How does a protein hold on to a surface where exposed hydrophobic side chains sit among charged ones? It has to cover the greasy parts while giving each nearby charge either a partner or access to water. That is the problem posed by this site on the sulfurtransferase TusA from Burkholderiales, approached here with a helical minibinder of 94 residues. Every structure and binding outcome below is predicted, and none has been measured.

The target sequence is MSASDATGGAGELPAHQHEVDATGLNCPLPILRAKKALAQMGSGDVLRVLTTDPNAVRDFQAFSRQTGNALLAQQSDDGRTAHFLRRR

The starting binder is SSDEYEELLEDYEDMNERVAELAEEAKESDDEEAKEKFEELEELAEFAEEKLEELEELDDDDEDREYFKEMIPSAKETFEEIAEKFEELAEGEN

Computed backbone of the complex, before any changes:
């Protein structure tokens, strides 16, 4: 059963099984929180990370390239960005 | 360039030295938030070390080199903010 598909009404955002609230945190703390969460997840699970630091968009793109955790989507709304990462 | 690497190494070493200086205070603190901040300091220093190692493996003209170089000083700046908060918390709980 795909857990997040049943709750999805916001268009094309990926389903996720885990979430980290990194709002209010400055670079590179959001990356560090995401690394910790990903290390505890199974391969293929999706993490949703919330940030307010404008640099986080670039940071997670670089993080995805460096680690192989796929960046599935980034959605910004009202000064907050949600980053969706699939555990390698 | 070796000069750039040496500057980033110094940033990491400063953080690592500071973690060592604060470790006894963190061990003695009963404040949970202070202990969490100290753990963040340890993680930031480890992050800087990891980025230095990754920089050694990147090609000289890789676009990500400049980004990694920026991340280490940014980590140090955040480290200093967290260290100040840690000291406020630990000093207030004797």
């Amino acid at each position: 059963m795909s857990a997040s598909d049943a709750t999805g009404g916001a268009g094309e955002l990926p389903a996720h099984q885990h979430e980290v609230d990194a709002t209010g945190l400055n670079c590179p703390l959001p990356i560090l929180r995401a690394k910790k969460a990903l290390a505890q997840m199974g391969s293929g699970d999706v993490l949703r990370v919330l940030t307010t630091d404008p640099n986080a968009v670039r940071d997670f793109q670089a993080f995805s390239r460096q680690t192989g955790n796929a960046l599935l989507a980034q959605q910004s709304d009202d000064g907050r960005t949600a980053h969706f990462l699939r555990r390698r | 360039s070796s000069d750039e690497y040496e500057e980033l190494l110094e940033d990491y070493e400063d953080m690592n030295e500071r973690v060592a200086e604060l470790a006894e205070e963190a061990k003695e603190s009963d404040d949970e938030e202070a202990k969490e901040k100290f753990e963040e300091l340890e993680e930031l220093a480890e992050f800087a070390e990891e980025k230095l190692e990754e920089l050694e493996e990147l090609d000289d003209d890789d676009e990500d080199r400049e980004y990694f170089k920026e991340m280490i000083p940014s980590a140090k700046e955040t480290f200093e903010e967290i260290a100040e908060k840690f000291e406020e918390l630990a000093e207030g709980e004797n």

The binder's second and third helices face the target. Its L44, F47 and A75 gather around target P28, while E40, E43, E50, D64 and E70 form salt bridges with target R33, K36, K35, R65 and R58, respectively. Each step edits the template, meaning the best design so far, and is compared with it. Edited positions always belong to the binder.

What happens with E40→I, E43→S, E50→V and E70→W? The result is a large predicted loss, and the variant cannot be placed reliably on the target. These glutamates had paired with target R33, K36, K35 and R58, and none of their replacements carries a charge. Charge pairing probably matters collectively, though no individual bridge can be singled out.

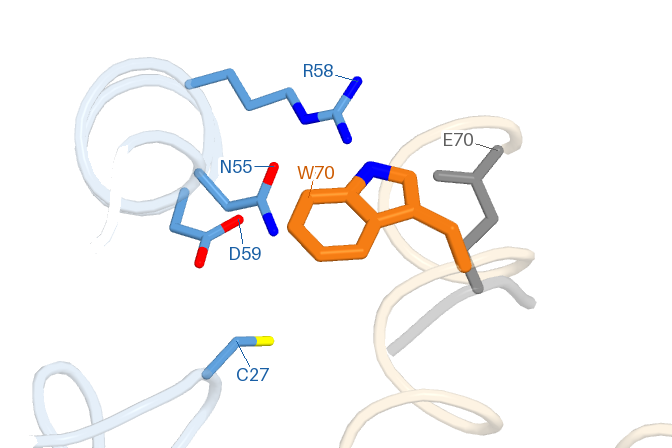
E70→W is shown near target R58 and D59, with the old side chain gray, the new one orange and target residues blue. Each close-up shows one of several predicted models, with close polar atoms joined by dashes; some don't hold up in repeat predictions, and the text doesn't count them.

How do L44→I, K51→Q, R65→H and Y67→H fare? This design outperforms in silico and becomes the template. In the third helix, Y67 had rested against target D59 and A62, whereas H67 lies against target R58 and D59 and hydrogen bonds to the aspartate. A small polar ring plausibly suits that charged pair. I44 keeps target P28 and L29 but lets go of L32, and binder E54 now reaches target Q66. Binder positions 51 and 65 make no consistent contact, and the credit cannot be divided among the edits.

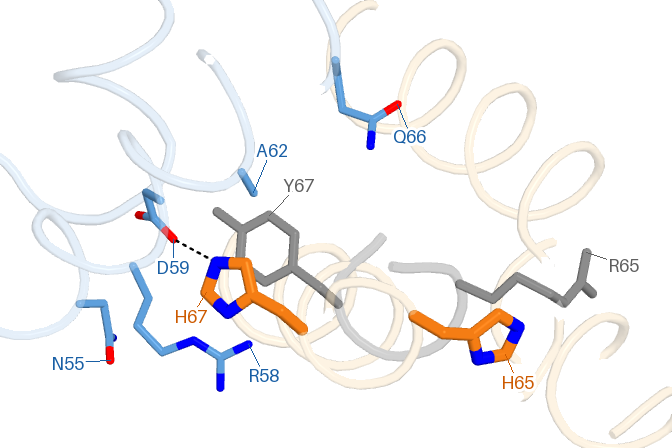
Y67→H and R65→H are shown with target R58, D59, A62 and Q66.

What about F47→Q, E54→D, H67→K and I82→L? The variant is expected to be a much weaker binder, with no dependable binding geometry. F47 had covered target P28 and L32, and H67 had hydrogen bonded to target D59, so exchanging both rings for flexible polar chains may remove important support. The other edits alter side chains that touched target Q66 and L29.

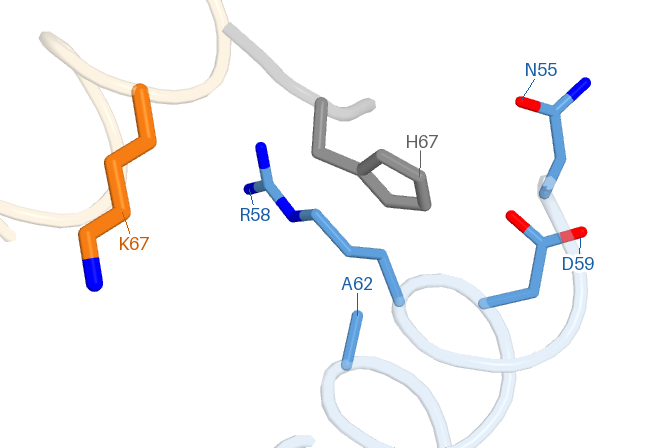
H67→K is shown near target R58 and D59, with the variant laid onto the template's pose.

Can the third helix take S74→A and A75→K? The pair comes out far behind in the prediction. A74 only grazes target C27, which the serine had contacted, while K75 lies against target C27 and P28. Farther away, binder E54 and F68 lose target Q66, and H67 loses its packing on target D59. A long lysine in place of a methyl group may push the helix out of position.

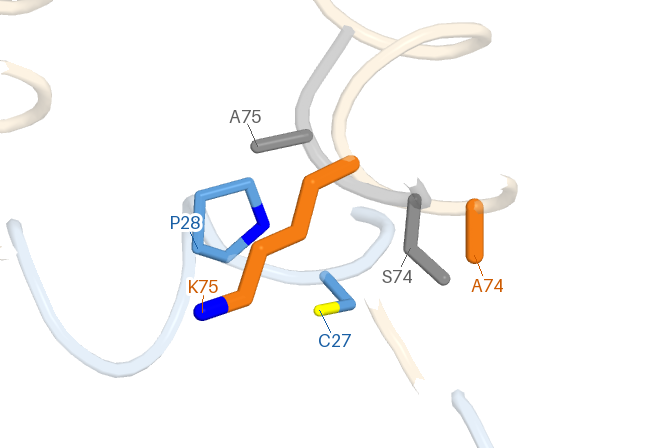
A75→K and S74→A are shown beside target C27 and P28.

Where do S29→T and M71→Q lead? They give a better predicted binder, and both are carried forward. In the third helix, M71 had simply leaned on target D59, but Q71 hydrogen bonds to it and also touches target C27. An amide can donate a hydrogen bond to a carboxylate, which methionine cannot. Binder E43 also picks up target L32. T29 sits in a loop without lasting target contact, so Q71 is the likelier cause, although it is not tested alone.

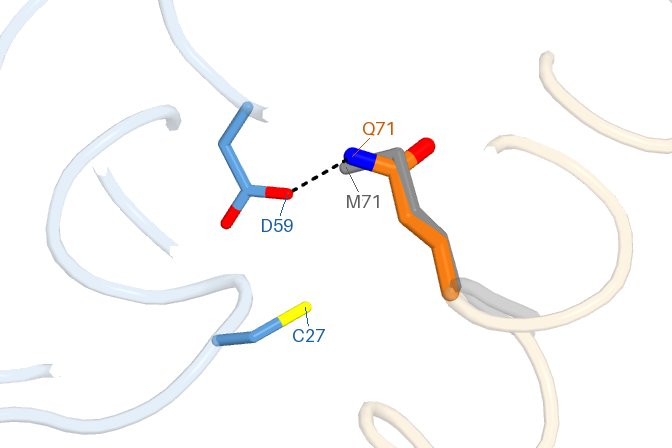
M71→Q is shown with target C27 and D59.

What do D64→K and Q71→E do? They bring a large predicted loss. D64, early in the third helix, had formed a salt bridge with target R65, and K64 now puts a positive charge beside that arginine. E71 likewise sets a negative charge beside target D59, where glutamine had offered a hydrogen bond. Repulsion at either place or both is the natural inference.

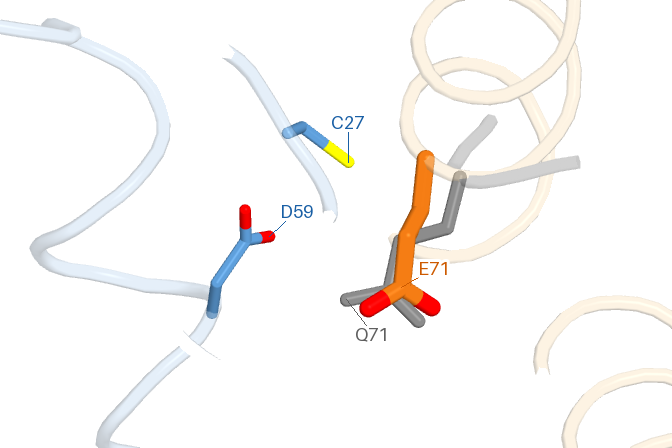
Q71→E is shown near target C27 and D59.

Suppose the edits are E50→L, E54→D, E63→Y and A75→E? The design underperforms badly in silico. L50 gives up the salt bridge to target K35, and Y63, in the loop before the third helix, gives up the one to target R65. The shorter D54 scarcely reaches target Q66. E75 contacts target C27 and P28, bringing a carboxylate to a largely nonpolar spot where it may be poorly hydrated.

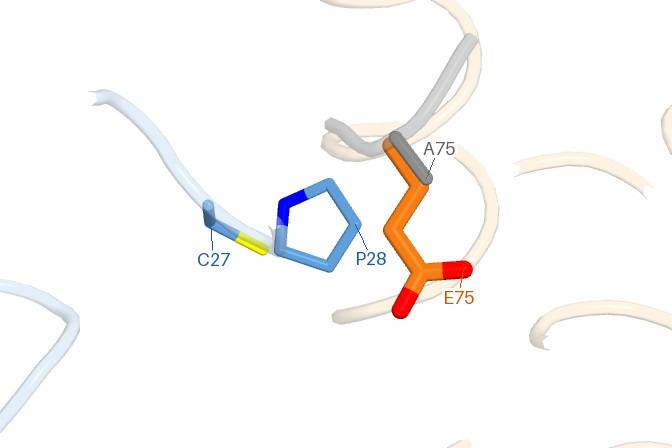
A75→E is shown against target C27 and P28.

How does the second helix respond to E40→M, I44→V, F47→S and E54→D? The variant is a far poorer predicted binder. V44 still meets target P28 and L29, and D54 still meets target Q66. However, S47 touches target L32 instead of covering P28, and M40 loses the bridge to target R33, which binder E43 takes up. Thinner hydrophobic cover over the proline could explain part of the decline.

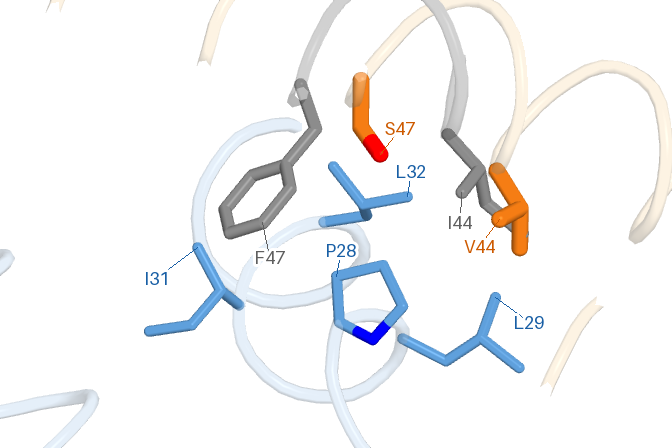
I44→V and F47→S are shown with target P28, L29, I31 and L32.

What follows from E40→N and E43→R? This step comes out behind in the prediction. N40 rests on target L29 without the glutamate's bridge to target R33, and R43 replaces a bridge to target K36 with a like charge close by. A basic stretch of the target thus loses acidic partners and gains a positive neighbor, which probably works against binding.

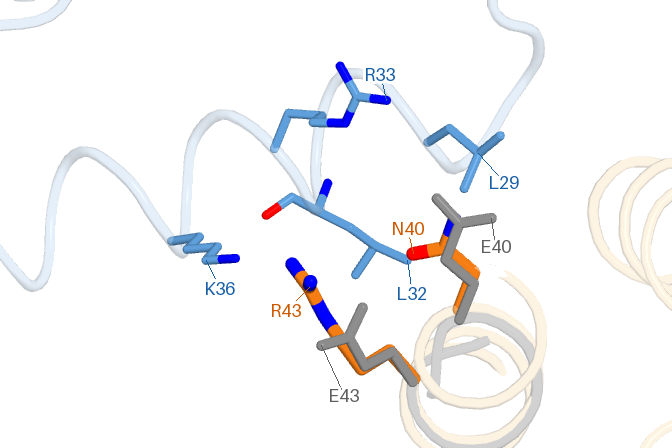
E43→R and E40→N are shown with target L29, L32, R33 and K36.

Do D14→E and E63→P make a difference? The prediction is essentially unchanged, and the template stays. Position 14, in the first helix, has no regular target contact with either residue. P63 gives up the loop's salt bridge to target R65 and only brushes target R58. That bridge appears dispensable, perhaps because binder D64 pairs with the same arginine.

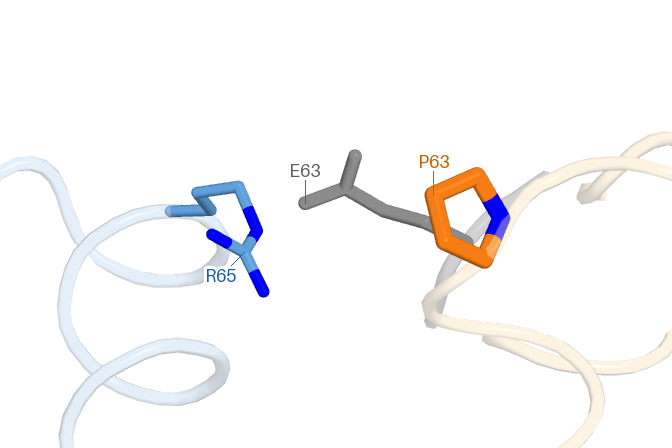
E63→P is shown near target R65.

What comes of E54→R and D64→E? The design is expected to be a weaker binder. R54 hardly touches target Q66, against which the glutamate had packed. E64 preserves the bridge to target R65 but packs on that arginine instead of target A62. Keeping a salt bridge is therefore no guarantee, and either the longer acid or the new positive charge could be responsible.

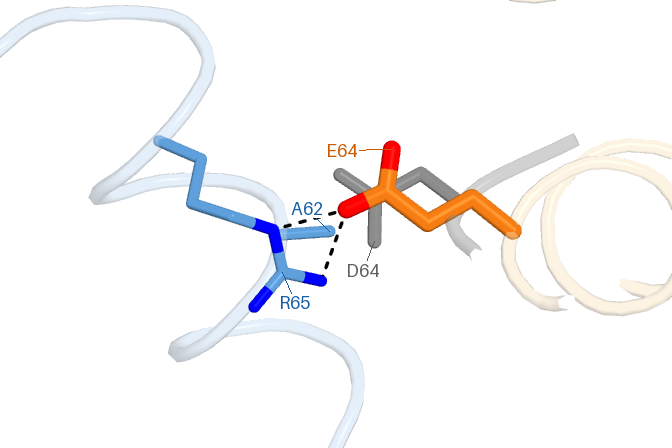
D64→E is shown with target A62 and R65.

How about E43→G, E54→I, S74→A and E84→R? Together they give a predicted gain, and all enter the template. G43 surrenders the bridge to target K36 and most of the contact with target L32. I54 packs on target Q66 as the glutamate did, perhaps more favorably because it brings no charge there. A74 skims target C27, and R84 has no persistent target contact. Binder Q51, Q71 and T78 also shed interactions, so the contacts do not explain the improvement well. Since S74→A also appeared in the earlier pair with A75→K, the lysine becomes the stronger suspect for that loss.

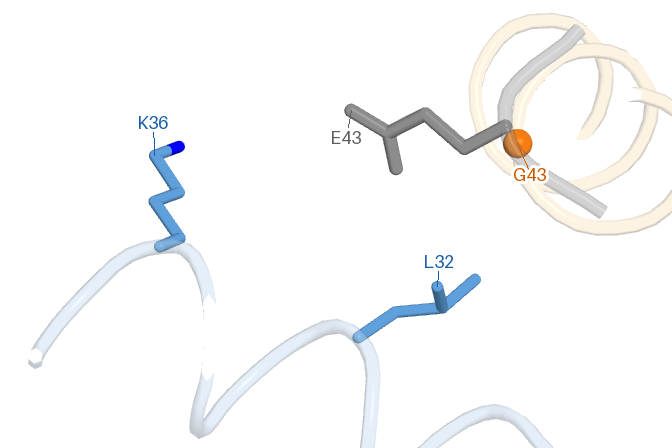
E43→G is shown near target L32 and K36.

What is the effect of D3→R, E63→P, H67→F and F68→V? The variant underperforms in silico. F67 lies against target R58, D59 and A62 but cannot make histidine's hydrogen bonds to the side chain and backbone of D59. V68 loses target A62 and nearly loses Q66, both of which phenylalanine had covered. R3 and P63 have no steady partner on the target. Because E63→P was tolerated earlier, the third-helix edits are the more likely cause.

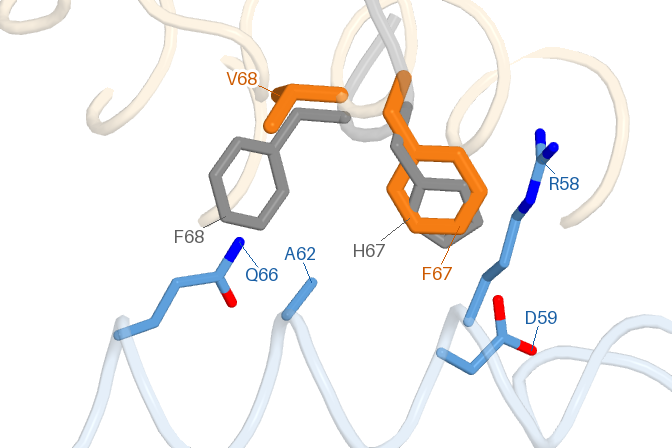
H67→F and F68→V are shown with target R58, D59, A62 and Q66.

And with E63→D, F68→L, Q71→L and I82→L? The predicted loss is large, and no trustworthy pose emerges. Leucine at 71 cannot supply the hydrogen bond to target D59, and at 68 it offers less surface than the ring that spanned target A62 and Q66. These seem weightier than the conservative edits at 63, which had bridged to target R65, and 82, which had only grazed target L29.

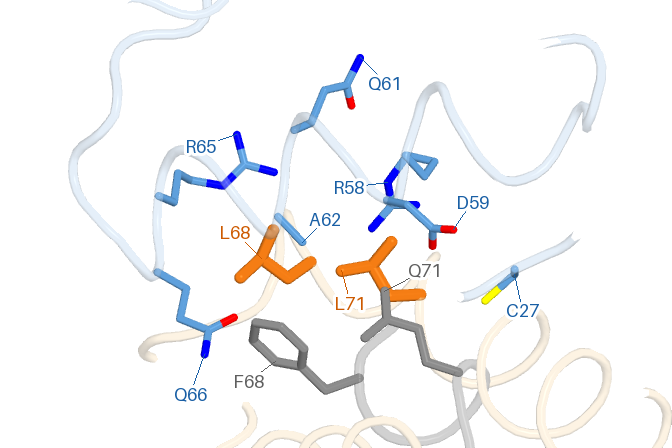
Q71→L and F68→L are shown near target D59, A62 and Q66, with the variant laid onto the template's pose.

Where do E40→F, F47→M, Q71→R and A74→D leave the design? It falls far behind in the prediction. M47 reaches target I31 as well as P28 and L32, and R71 forms a salt bridge with target D59, both attractive on paper. Yet F40 merely leans on target R33 where glutamate had paired with it, and D74 puts a charge near target C27. The new contacts apparently fail to offset what the set costs.

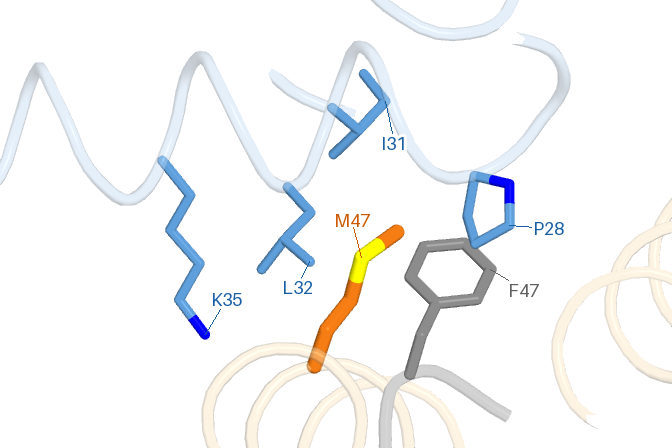
F47→M is shown with target P28, I31, L32 and K35.

What does the third helix make of H67→Y, A74→W, A75→I and T78→M? The result is expected to be a much weaker binder. Y67 keeps a hydrogen bond to target D59 but not the one to its backbone. W74 packs on target C27, while I75 makes poorer contact with target P28 than alanine did. M78 spreads over target N26, P28 and L29 but lacks threonine's hydrogen bond to the C27 backbone. Added bulk may keep the helix from seating closely.

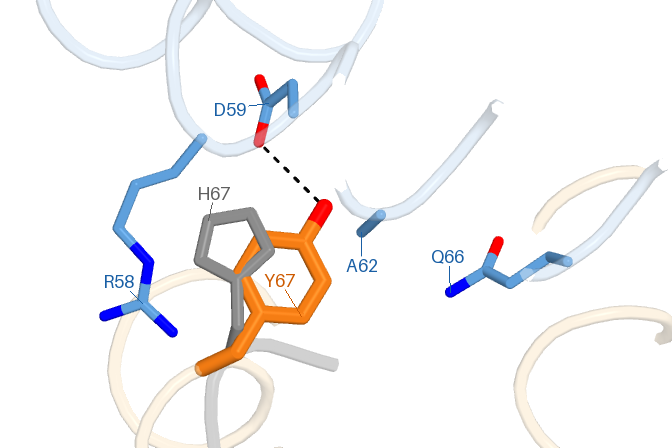
H67→Y is shown with target R58, D59, A62 and Q66.

How do F47→Y, I54→S, D64→Q and T78→Q compare? They make a far poorer predicted binder. Y47 keeps target P28 but shifts from L32 to I31, and S54 trades packing on target Q66 for a hydrogen bond. Q64 hydrogen bonds to target R65, but neither it nor binder E63 now forms a salt bridge there. Q78 touches target P28 while losing L29 and the C27 backbone. The new hydrogen bonds seem a poor exchange for the lost packing and charge pairing.

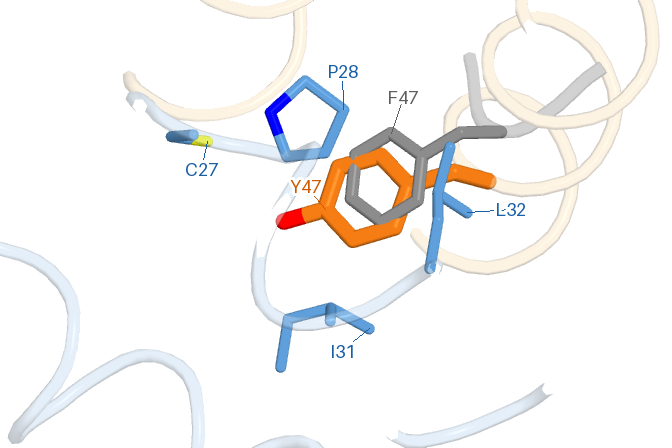
F47→Y is shown with target C27, P28, I31 and L32.

What happens with F47→W, E63→V, Q71→N and A75→D? The step is a predicted loss. W47 extends beyond target P28 and L32 to I31, K35 and F63, and N71 retains the hydrogen bond to target D59. V63 drops its bridge to target R65, D75 places a charge against target P28, and binder H67 loses its bond to the D59 backbone. The acid on the proline is a plausible liability, so tryptophan's own worth remains unsettled.

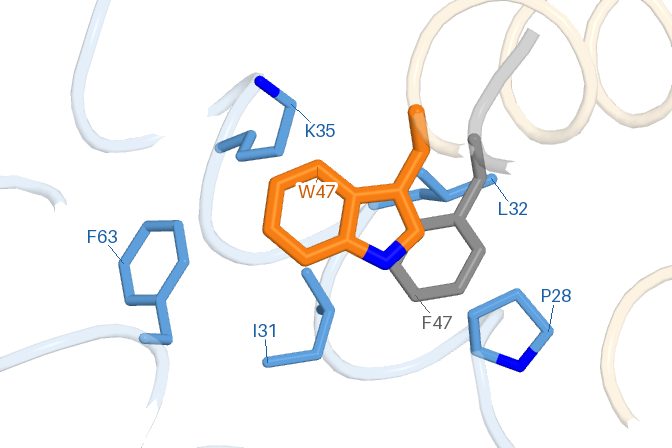
F47→W is shown with target P28, I31, L32, K35 and F63.

The best design overall is the template from the twelfth step, a far better predicted binder than the start, with a confidently modelled interface. It carries S29→T, E43→G, L44→I, K51→Q, E54→I, R65→H, Y67→H, M71→Q, S74→A and E84→R.

Its sequence is SSDEYEELLEDYEDMNERVAELAEEAKETDDEEAKEKFEELEGIAEFAEEQLEILEELDDDDEDHEHFKEQIPAAKETFEEIARKFEELAEGEN

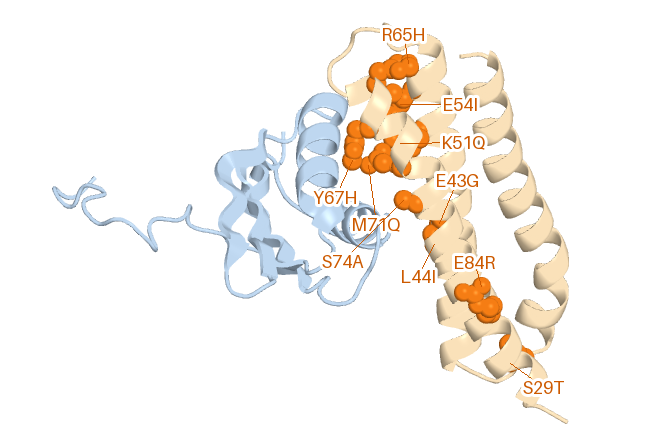
The final complex is shown with the target pale blue, the binder pale orange and the side chains that differ from the start as orange spheres.

So what does this target want? Since the edits all come in groups, the preferences at individual positions remain inferences. The predictions favor hydrophobic cover over target P28, L29 and L32, supplied by binder I44 and F47, with a small A75 against the proline and T78 hydrogen bonding to the target's C27 backbone. At target D59 they favor neutral hydrogen-bond donors, H67 and Q71. Binder F68 covers target A62 and Q66, with I54 also packing on that glutamine.

Around this core, the predictions favor acids at binder positions 40, 50 and 64, facing target R33, K35 and R65, while the bridges from positions 43 and 63 appear expendable. They disfavor like charges beside target K36, D59 or R65, charged or bulky residues at binder position 75, smaller or more polar replacements for the phenylalanines, and trading a well-placed hydrogen bond for mere bulk.